# Fitting a nanobody to an HPt domain

The target, an HPt domain-containing protein from Polaribacter reichenbachii: MCRGNKESILKMVEVFIDQIPKFINELNTAFSDNDLLKIKNEVHKIKPTVHFFGAFKLKEQLLVIDGKTVNELGEIDLKHIIKNINFYASEVINELKTDYKIN

The starting nanobody: QVQLVESGGGLVQAGGSLRLSCAASGYTFNIPLIGWYRQAPGKERELVAGILTLSGATYYADSVKGRFTISRDNAKNTVYLQMNSLKPEDTAVYYCAALRRGGRLSLYWGQGTQVTVSS

Co-folded model of the target and the binder:
């Protein structure tokens, strides 16, 4: 049995929106530190929630990382992928704020 | 469907502690965020604490920061709310809720558990 409350749902969306910058900060720090395992772990942790909110473009970039071993991550243009993740994460925040009328 | 069962409520003196449990059963795969709401008499229901199910990242309302701790036992599909340094203003019905999507966003609610903090 499921019962939605518009204000309660909105508050949980706000909680998710607030986590996106935290994920990005952790990801950028791990990239600066060349900590490939940390990058993979952070991507793995957020991917299902990004999928849930329908952030398709962001999800596609996360899948590039999630689909590779740590050794394989060292062999790709990870800087470009991290740049894309930063960009699409910003778009997700803006889209959710617009869709749910959050400032 | 998902079923949420709260337990651990009761009567406690101010300054005391309680631990609430929220056991989730059924189809729990696609629940990104689960949390505790409370509703005091005559007030709107408010989100007190939340947790992202995979990352473990947490949220707390300002009124409970430093006193309440949300946690999850992944093996048991159970979310806990440790409530310390309880105050009379914490008196409310506490509800566990899980955010999910089945076309649109919705919440699954538990039945609630009463917490009463006496002076």
């Amino acid at each position: 049995m499921c019962r939605g409350n518009k204000e309660s749902i909105l508050k949980m969306v706000e909680v998710f929106i607030d986590q996106i910058p935290k994920f990005i900060n952790e990801l950028n720090t791990a990239f600066s530190d060349n900590d490939l395992l940390k990058i993979k772990n952070e991507v793995h942790k957020i991917k299902p929630t990004v999928h849930f909110f329908g952030a398709f473009k962001l999800k596609e970039q996360l899948l590039v990382i999630d689909g590779k071993t740590v050794n394989e991550l060292g062999e790709i243009d990870l800087k470009h992928i991290i740049k894309n993740i930063n960009f699409y994460a910003s778009e997700v925040i803006n889209e959710l704020k617009t869709d749910y009328k959050i400032n | 469907q998902v079923q949420l069962v709260e337990s651990g409520g009761g009567l406690v003196q101010a300054g005391g502690s309680l631990r609430l449990s929220c056991a989730a059963s059924g189809y729990t795969f696609n629940i990104p965020l689960i949390g505790w709401y409370r509703q005091a008499p005559g007030k709107e229901r408010e989100l007190v604490a939340g947790i992202l199910t995979l990352s473990g990242a947490t949220y707390y309302a300002d009124s409970v920061k430093g006193r309440f701790t949300i946690s999850r036992d992944n093996a048991k599909n159970t979310v806990y709310l440790q409530m310390n340094s309880l105050k009379p203003e914490d008196t409310a019905v506490y509800y566990c809720a899980a955010l999910r999507r089945g076309g649109r966003l919705s919440l699954y609610w538990g039945q609630g558990t009463q917490v009463t903090v006496s002076s």

The site is largely helical, with the target's hydrophobic Met12, Val15, Phe52 and Phe53 alongside its polar Ser8, Lys11, Gln19 and Lys45. The binder engages it through all three CDR loops and part of the framework.

All structures here are computed, and each effect reflects a model's assessment of the interface rather than a measurement. Numbering runs sequentially along each chain, without an antibody scheme. Every mutation is made in the working design, meaning the best binder so far.

## Mutant 1

In CDR3, Leu99 rests against target Met12 and Phe52, while Arg100 grazes Phe52. Do valine in place of Leu99 and lysine in place of Arg100 compromise recognition?

Prediction: Yes, recognition is compromised. No reliable pose emerges. Valine may be too short to reach the hydrophobic patch, though the lysine could also contribute.

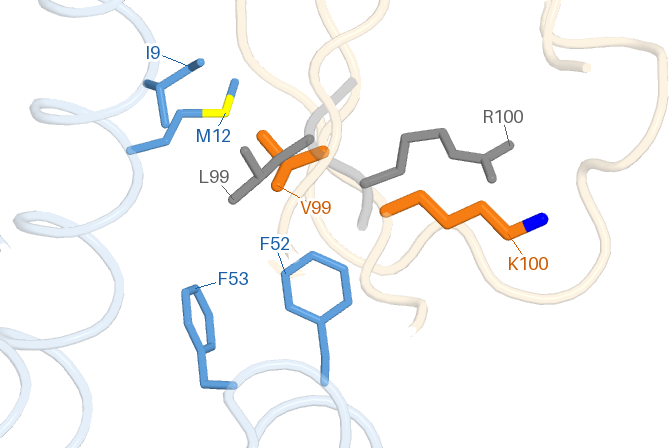
Leu99 to valine and Arg100 to lysine, with old side chains gray, new ones orange, and target Ile9, Met12, Phe52 and Phe53 blue. Each close-up shows one of several predicted models, with close polar atoms joined by dashes; a bond that most other predictions lack is treated as absent in the text.

## Mutant 2

Ile34 in CDR1 brushes target Met12. Arg101 in CDR3 lies against target Phe52 and hydrogen-bonds to its backbone. Do asparagine in place of Ile34 and glycine in place of Arg101 help or harm binding?

Prediction: They harm it greatly. The binder's placement becomes uncertain. Asparagine may disturb the nanobody's core, and glycine may loosen CDR3, but their effects cannot be separated.

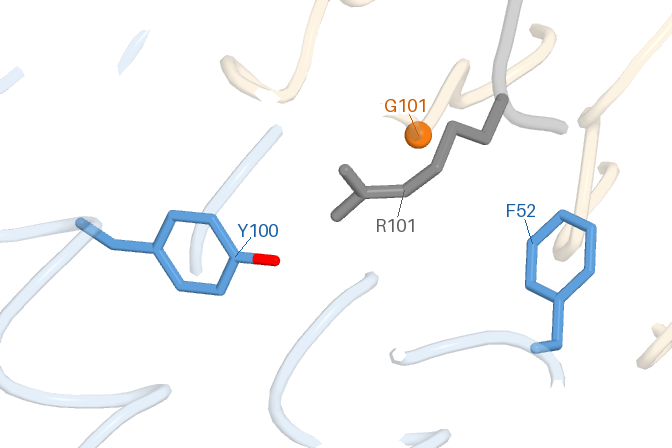
Arg101 to glycine, with target Phe52 and Tyr100.

## Mutant 3

Pro32 in CDR1 touches target Thr49 and Phe52. How would you rate isoleucine in place of Pro32: helpful, hurtful or neutral?

Prediction: Very hurtful. The complex has no dependable arrangement. Proline's compact ring restricts the backbone, so it may hold the loop in a shape that isoleucine cannot maintain.

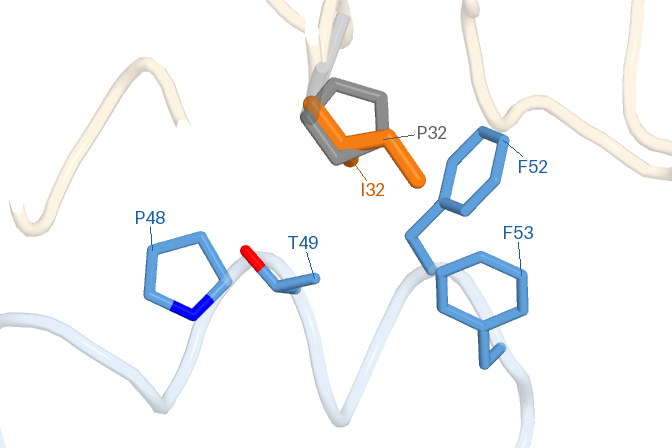
Pro32 to isoleucine, with target Pro48, Thr49, Phe52 and Phe53.

## Mutant 4

Leu33 in CDR1 meets target Met12 and Val15, and Tyr108 in CDR3 meets target Cys2. What is your verdict on phenylalanine in place of both: a help, a hindrance or neither?

Prediction: A major hindrance. The new contacts cannot be assigned. A ring at position 33 might crowd the target helix, although the loss of Tyr108's hydroxyl could matter too.

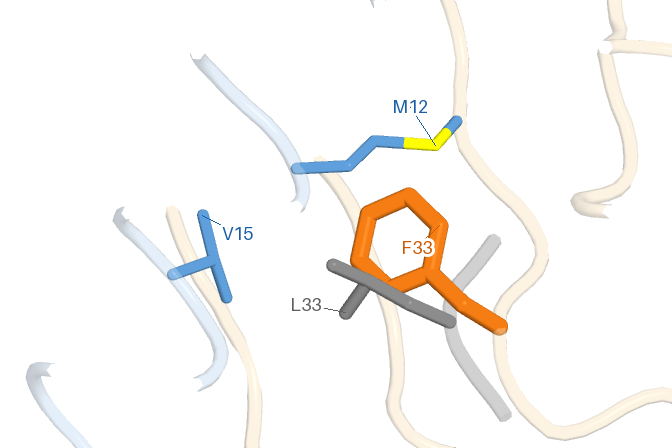
Leu33 to phenylalanine, with target Met12 and Val15.

## Mutant 5

Ser55 in CDR2 touches target Lys45. Does methionine in place of Ser55 compromise recognition?

Prediction: No, recognition improves greatly, and this becomes the working design. Met55 reaches target Phe16, Gln19, Ile46 and Thr49. Its long, flexible side chain probably fills a partly hydrophobic recess beyond serine's reach.

Nearby, binder Leu52 gains contact with target Phe16, and binder Ala57 with target Gln19. The gain comes even though binder Leu107 loses a backbone hydrogen bond to target Arg3, and binder Glu44 approaches the like-charged target Glu7.

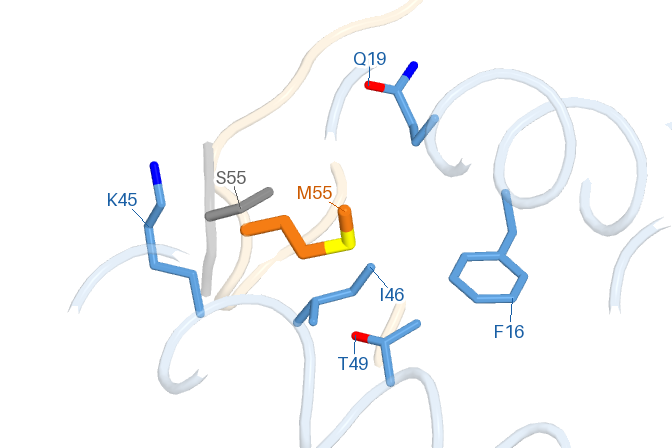
Ser55 to methionine, with target Phe16, Gln19, Lys45, Ile46 and Thr49.

## Mutant 6

Leu52 in CDR2 now spans target Val15, Phe16 and Gln19. Does valine in place of Leu52 help or harm binding?

Prediction: It harms binding. Val52 keeps only Val15, suggesting that this position needs length as well as hydrophobicity. Some contacts form elsewhere, but binder Tyr37 loses its hydrogen bond to target Ser8.

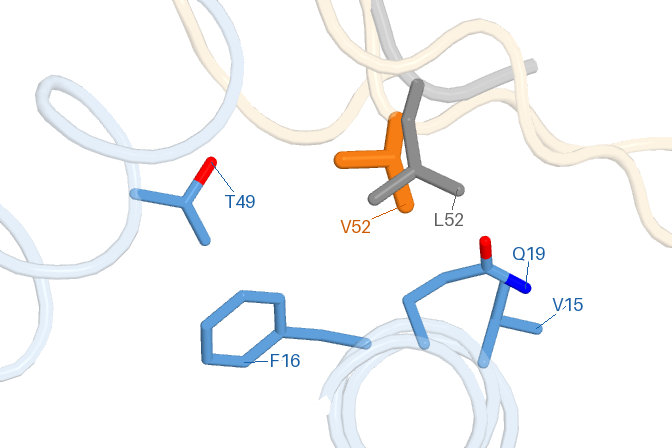
Leu52 to valine, with target Val15, Phe16 and Gln19.

## Mutant 7

Tyr59 in CDR2 covers target Lys11 and Val15. Leu105 in CDR3 nestles among target Ile9, Phe52, Phe53 and Tyr100. Are phenylalanine in place of Tyr59 and tyrosine in place of Leu105 helpful, hurtful or neutral?

Prediction: Very hurtful. The binder shifts, and Phe59 retains only target Lys11. Tyr105 leaves both target phenylalanines, touching Lys6, Ile9 and Tyr100. It may be too bulky for leucine's niche, but either mutation could be responsible.

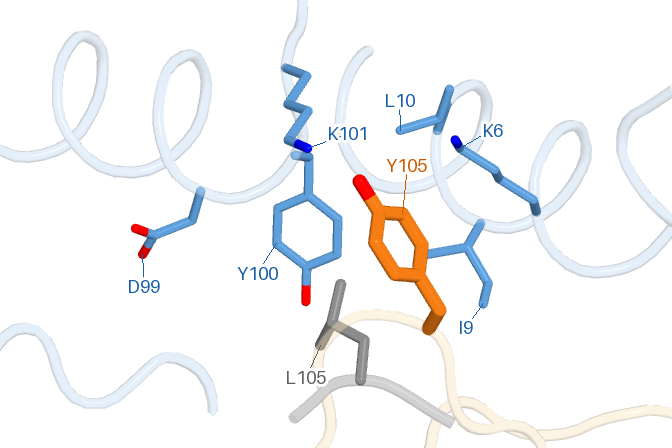
Leu105 to tyrosine, with target Lys6, Ile9 and Tyr100.

## Mutant 8

Binder Leu33 contacts target Met12 and Val15, while binder Leu52 contacts Val15, Phe16 and Gln19. Would you call tryptophan in place of Leu33 and glutamine in place of Leu52 a help, a hindrance or neither?

Prediction: A severe hindrance. No convincing complex forms. Tryptophan's bulk and glutamine's polarity could each be a poor match for this hydrophobic helix face.

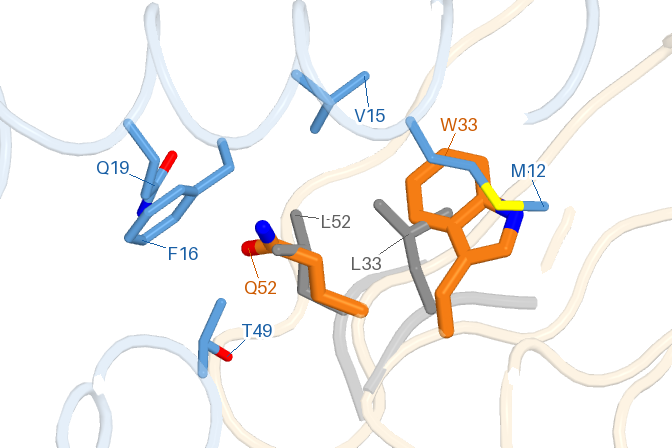
Leu33 to tryptophan and Leu52 to glutamine, with target Met12, Val15, Phe16 and Gln19.

## Mutant 9

With Met55 present, binder Pro32 leans on target Phe52 alone. Does isoleucine in place of Pro32 compromise recognition in this setting?

Prediction: Yes, severely. The pose is again uncertain, so better CDR2 packing apparently cannot make up for losing the proline.

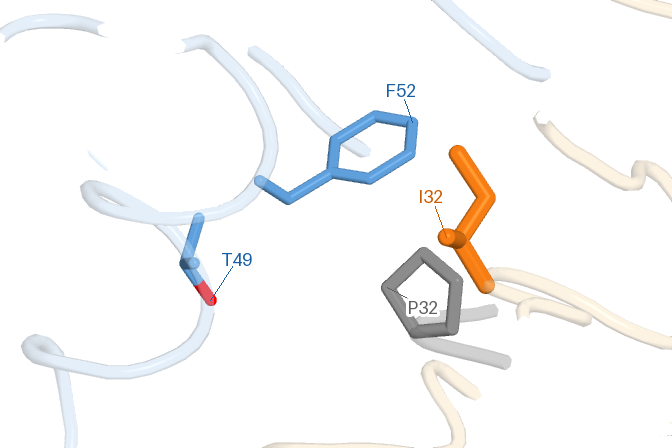
Pro32 to isoleucine, with target Thr49 and Phe52.

## Mutant 10

Binder Pro32 touches target Phe52, and binder Leu52 touches target Val15, Phe16 and Gln19. Do alanine in place of Pro32 and arginine in place of Leu52 help or harm binding?

Prediction: They harm it greatly. The binder cannot be placed reliably. Alanine may relax CDR1, while arginine would bring charge to a largely nonpolar surface. Either could account for the loss.

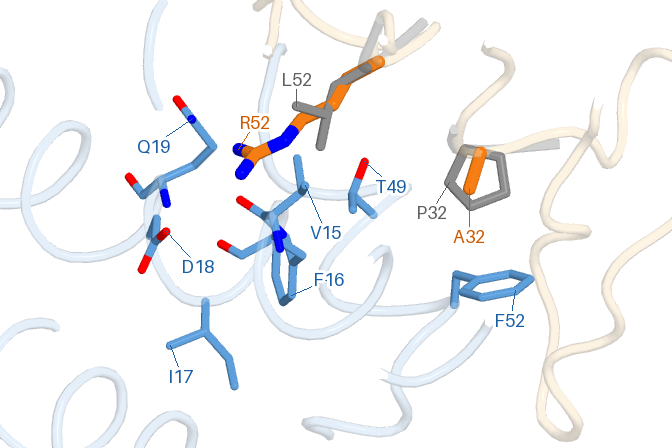
Pro32 to alanine and Leu52 to arginine, with target Val15, Phe16, Gln19 and Phe52.

## Mutant 11

Binder Leu105 sits among target Ile9, Phe52, Phe53 and Tyr100. How does isoleucine in place of Leu105 rate: helpful, hurtful or neutral?

Prediction: About neutral, so leucine stays. Ile105 keeps only the two phenylalanines, and binder Leu99 loses target Phe53. A similarly sized aliphatic group against those rings may be enough.

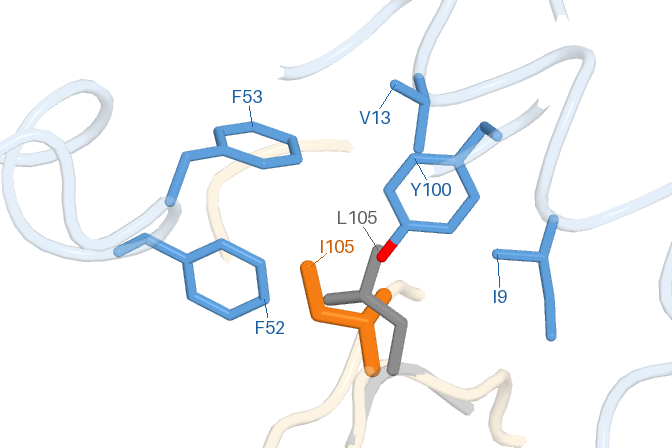
Leu105 to isoleucine, with target Ile9, Phe52, Phe53 and Tyr100.

## Mutant 12

Binder Pro32 adjoins the aromatic target Phe52. Is phenylalanine in place of Pro32 a help, a hindrance or neither?

Prediction: A major hindrance. No trustworthy pose appears. Any chance of pairing the aromatic rings is probably outweighed by added bulk or lost backbone restraint.

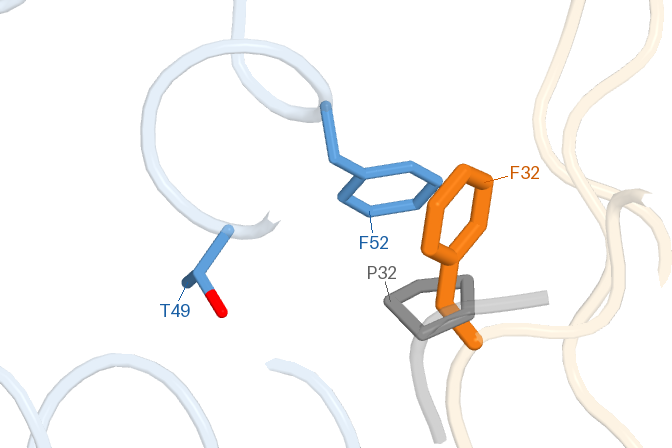
Pro32 to phenylalanine, with target Thr49 and Phe52.

## Mutant 13

Binder Arg101 lies along target Phe52 and hydrogen-bonds to its backbone. Does aspartate in place of Arg101 compromise recognition?

Prediction: No, recognition is essentially unaffected, and arginine stays. The binder shifts, with Asp101 hydrogen-bonding to target His51 and binder Pro32 gaining target Pro48 and Thr49. These gains may offset the contacts lost, including that of binder Leu33 with target Val15.

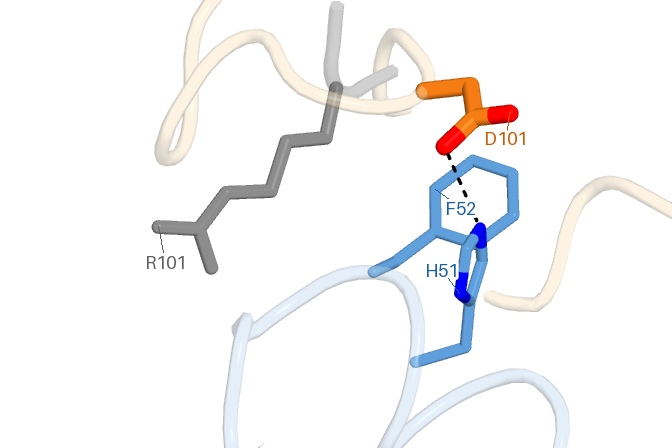
Arg101 to aspartate, with target His51 and Phe52.

## Mutant 14

Leu54 in CDR2 touches target Pro48, while Gly103 in CDR3 has no consistent partner. Do aspartate in place of Leu54 and arginine in place of Gly103 help or harm binding?

Prediction: They help, and both join Met55 in the working design. Asp54 still touches Pro48 and Arg103 makes no lasting contact, so the contacts do not explain the gain. Aspartate might suit the nearby positive charge of target Lys45, but neither mutation can be credited alone.

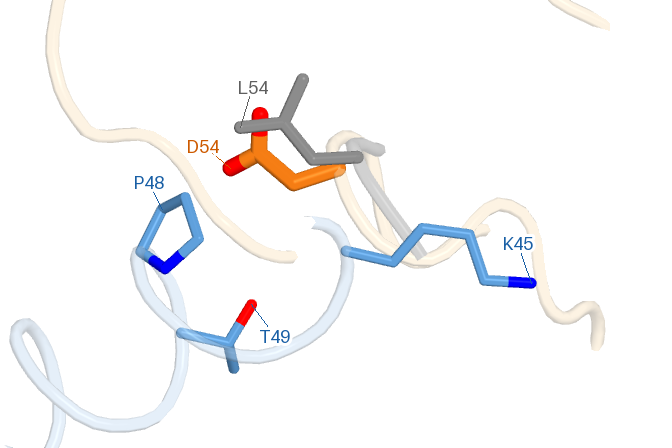
Leu54 to aspartate, with target Lys45, Pro48 and Thr49.

## Mutant 15

Binder Pro32 and Asp54 meet target Phe52 and Pro48, respectively. How would you rate isoleucine in place of Pro32 with arginine in place of Asp54: helpful, hurtful or neutral?

Prediction: Very hurtful. The binding arrangement is unresolved. Isoleucine is damaging by itself in earlier designs, so this says little about arginine at position 54.

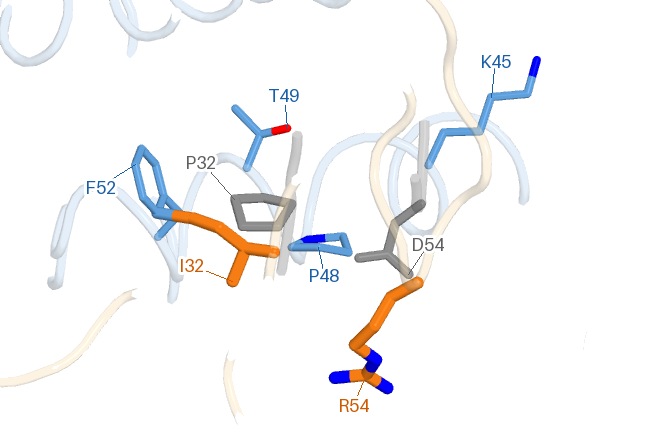
Pro32 to isoleucine and Asp54 to arginine, with target Lys45, Pro48 and Phe52.

## Mutant 16

In CDR1, Pro32 rests on target Phe52 and Ile34 skims target Met12. What is your verdict on isoleucine in place of Pro32 with valine in place of Ile34: a help, a hindrance or neither?

Prediction: A severe hindrance. Both positions keep their partners, yet the binder moves, separating its Leu33 from target Val15, its Leu52 from Gln19 and its Asp54 from Pro48. This fits the idea that proline helps position the wider interface.

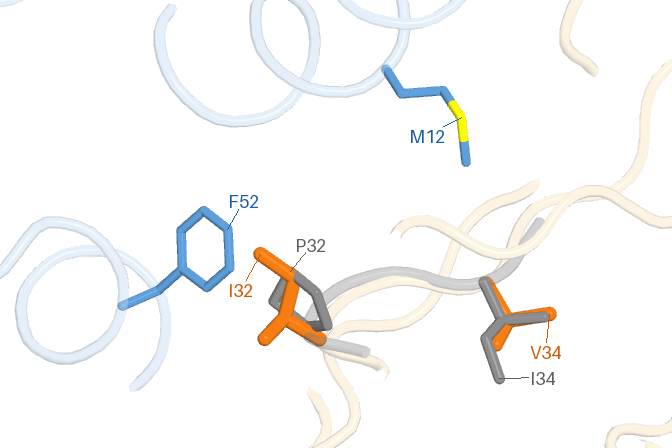
Pro32 to isoleucine and Ile34 to valine, with target Met12 and Phe52.

## Mutant 17

Asn30 in CDR1 grazes target Phe52, and binder Met55 engages target Phe16, Gln19, Ile46 and Thr49. Do glycine in place of Asn30 and serine in place of Met55 compromise recognition?

Prediction: Yes, severely. Ser55 touches only target Lys45, and binder Ala57 loses target Gln19. Since this reverses mutant 5, the missing methionine is the likely cause, though glycine may contribute.

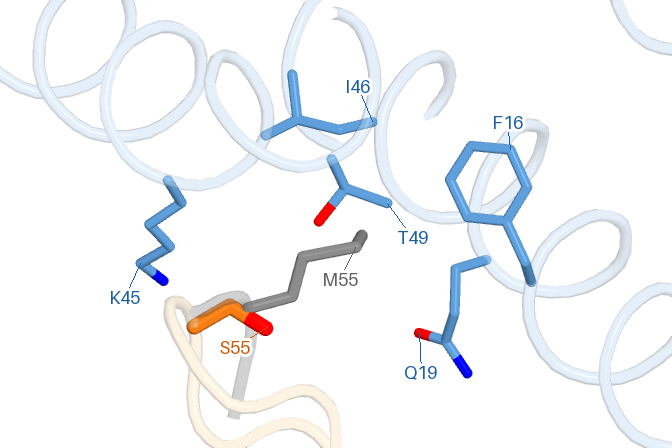
Met55 to serine, with target Phe16, Gln19, Lys45, Ile46 and Thr49.

## Mutant 18

Binder Leu33 meets target Met12 and Val15, while binder Leu99 bridges target Met12, Phe52 and Phe53. Do tyrosine in place of Leu33 and isoleucine in place of Leu99 help or harm binding?

Prediction: They harm it greatly. Tyr33 keeps only Met12, Ile99 keeps only Phe52, and binder Tyr37 loses Met12. Leucine's shape seems to matter at one or both positions.

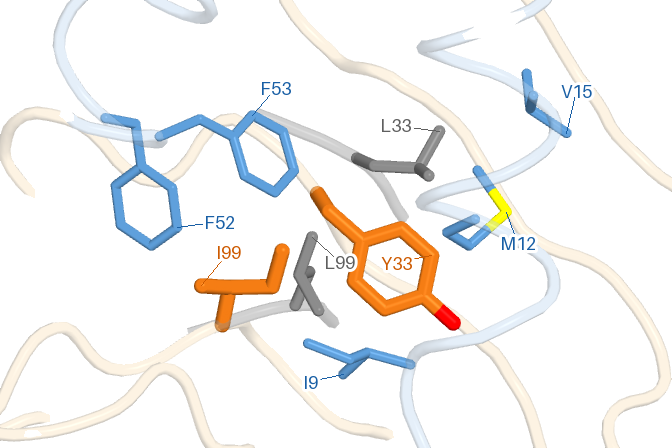
Leu33 to tyrosine and Leu99 to isoleucine, with target Met12, Val15, Phe52 and Phe53.

## What this target wants

The best design is mutant 14, which carries Asp54, Met55 and Arg103. Its interface is confidently modelled, and its predicted binding is far better than the starting nanobody's.

Its sequence: QVQLVESGGGLVQAGGSLRLSCAASGYTFNIPLIGWYRQAPGKERELVAGILTDMGATYYADSVKGRFTISRDNAKNTVYLQMNSLKPEDTAVYYCAALRRGRRLSLYWGQGTQVTVSS

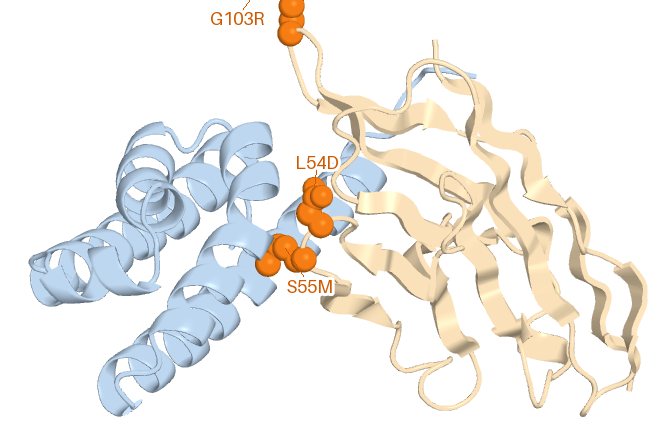
The final complex, with the target pale blue, the binder pale orange, and binder Asp54, Met55 and Arg103 as orange spheres.

The predictions favor closely fitting, nonaromatic hydrophobic side chains at the heart of the interface. The clearest cases are methionine at binder position 55, reaching target Phe16 and Ile46, leucine beside it at 52, and proline at 32 against target Phe52. Binder leucines at 33, 99 and 105 cover the patch formed by target Met12, Val15, Phe52 and Phe53. Around these, binder Tyr37 hydrogen-bonds to the backbone of target Ser8, and binder Tyr59 to target Lys11.

There is some freedom elsewhere in the binder. Position 105 accepts isoleucine, 101 accepts arginine or aspartate, and Asp54 and Arg103 are favored as a pair.

The predictions argue against replacing binder Pro32 with a bulkier residue or shortening Leu52 or Met55. They also discourage aromatic rings at 33 and 105, polar residues at 52, and valine or isoleucine at 99, though these cautions rest only on paired mutations.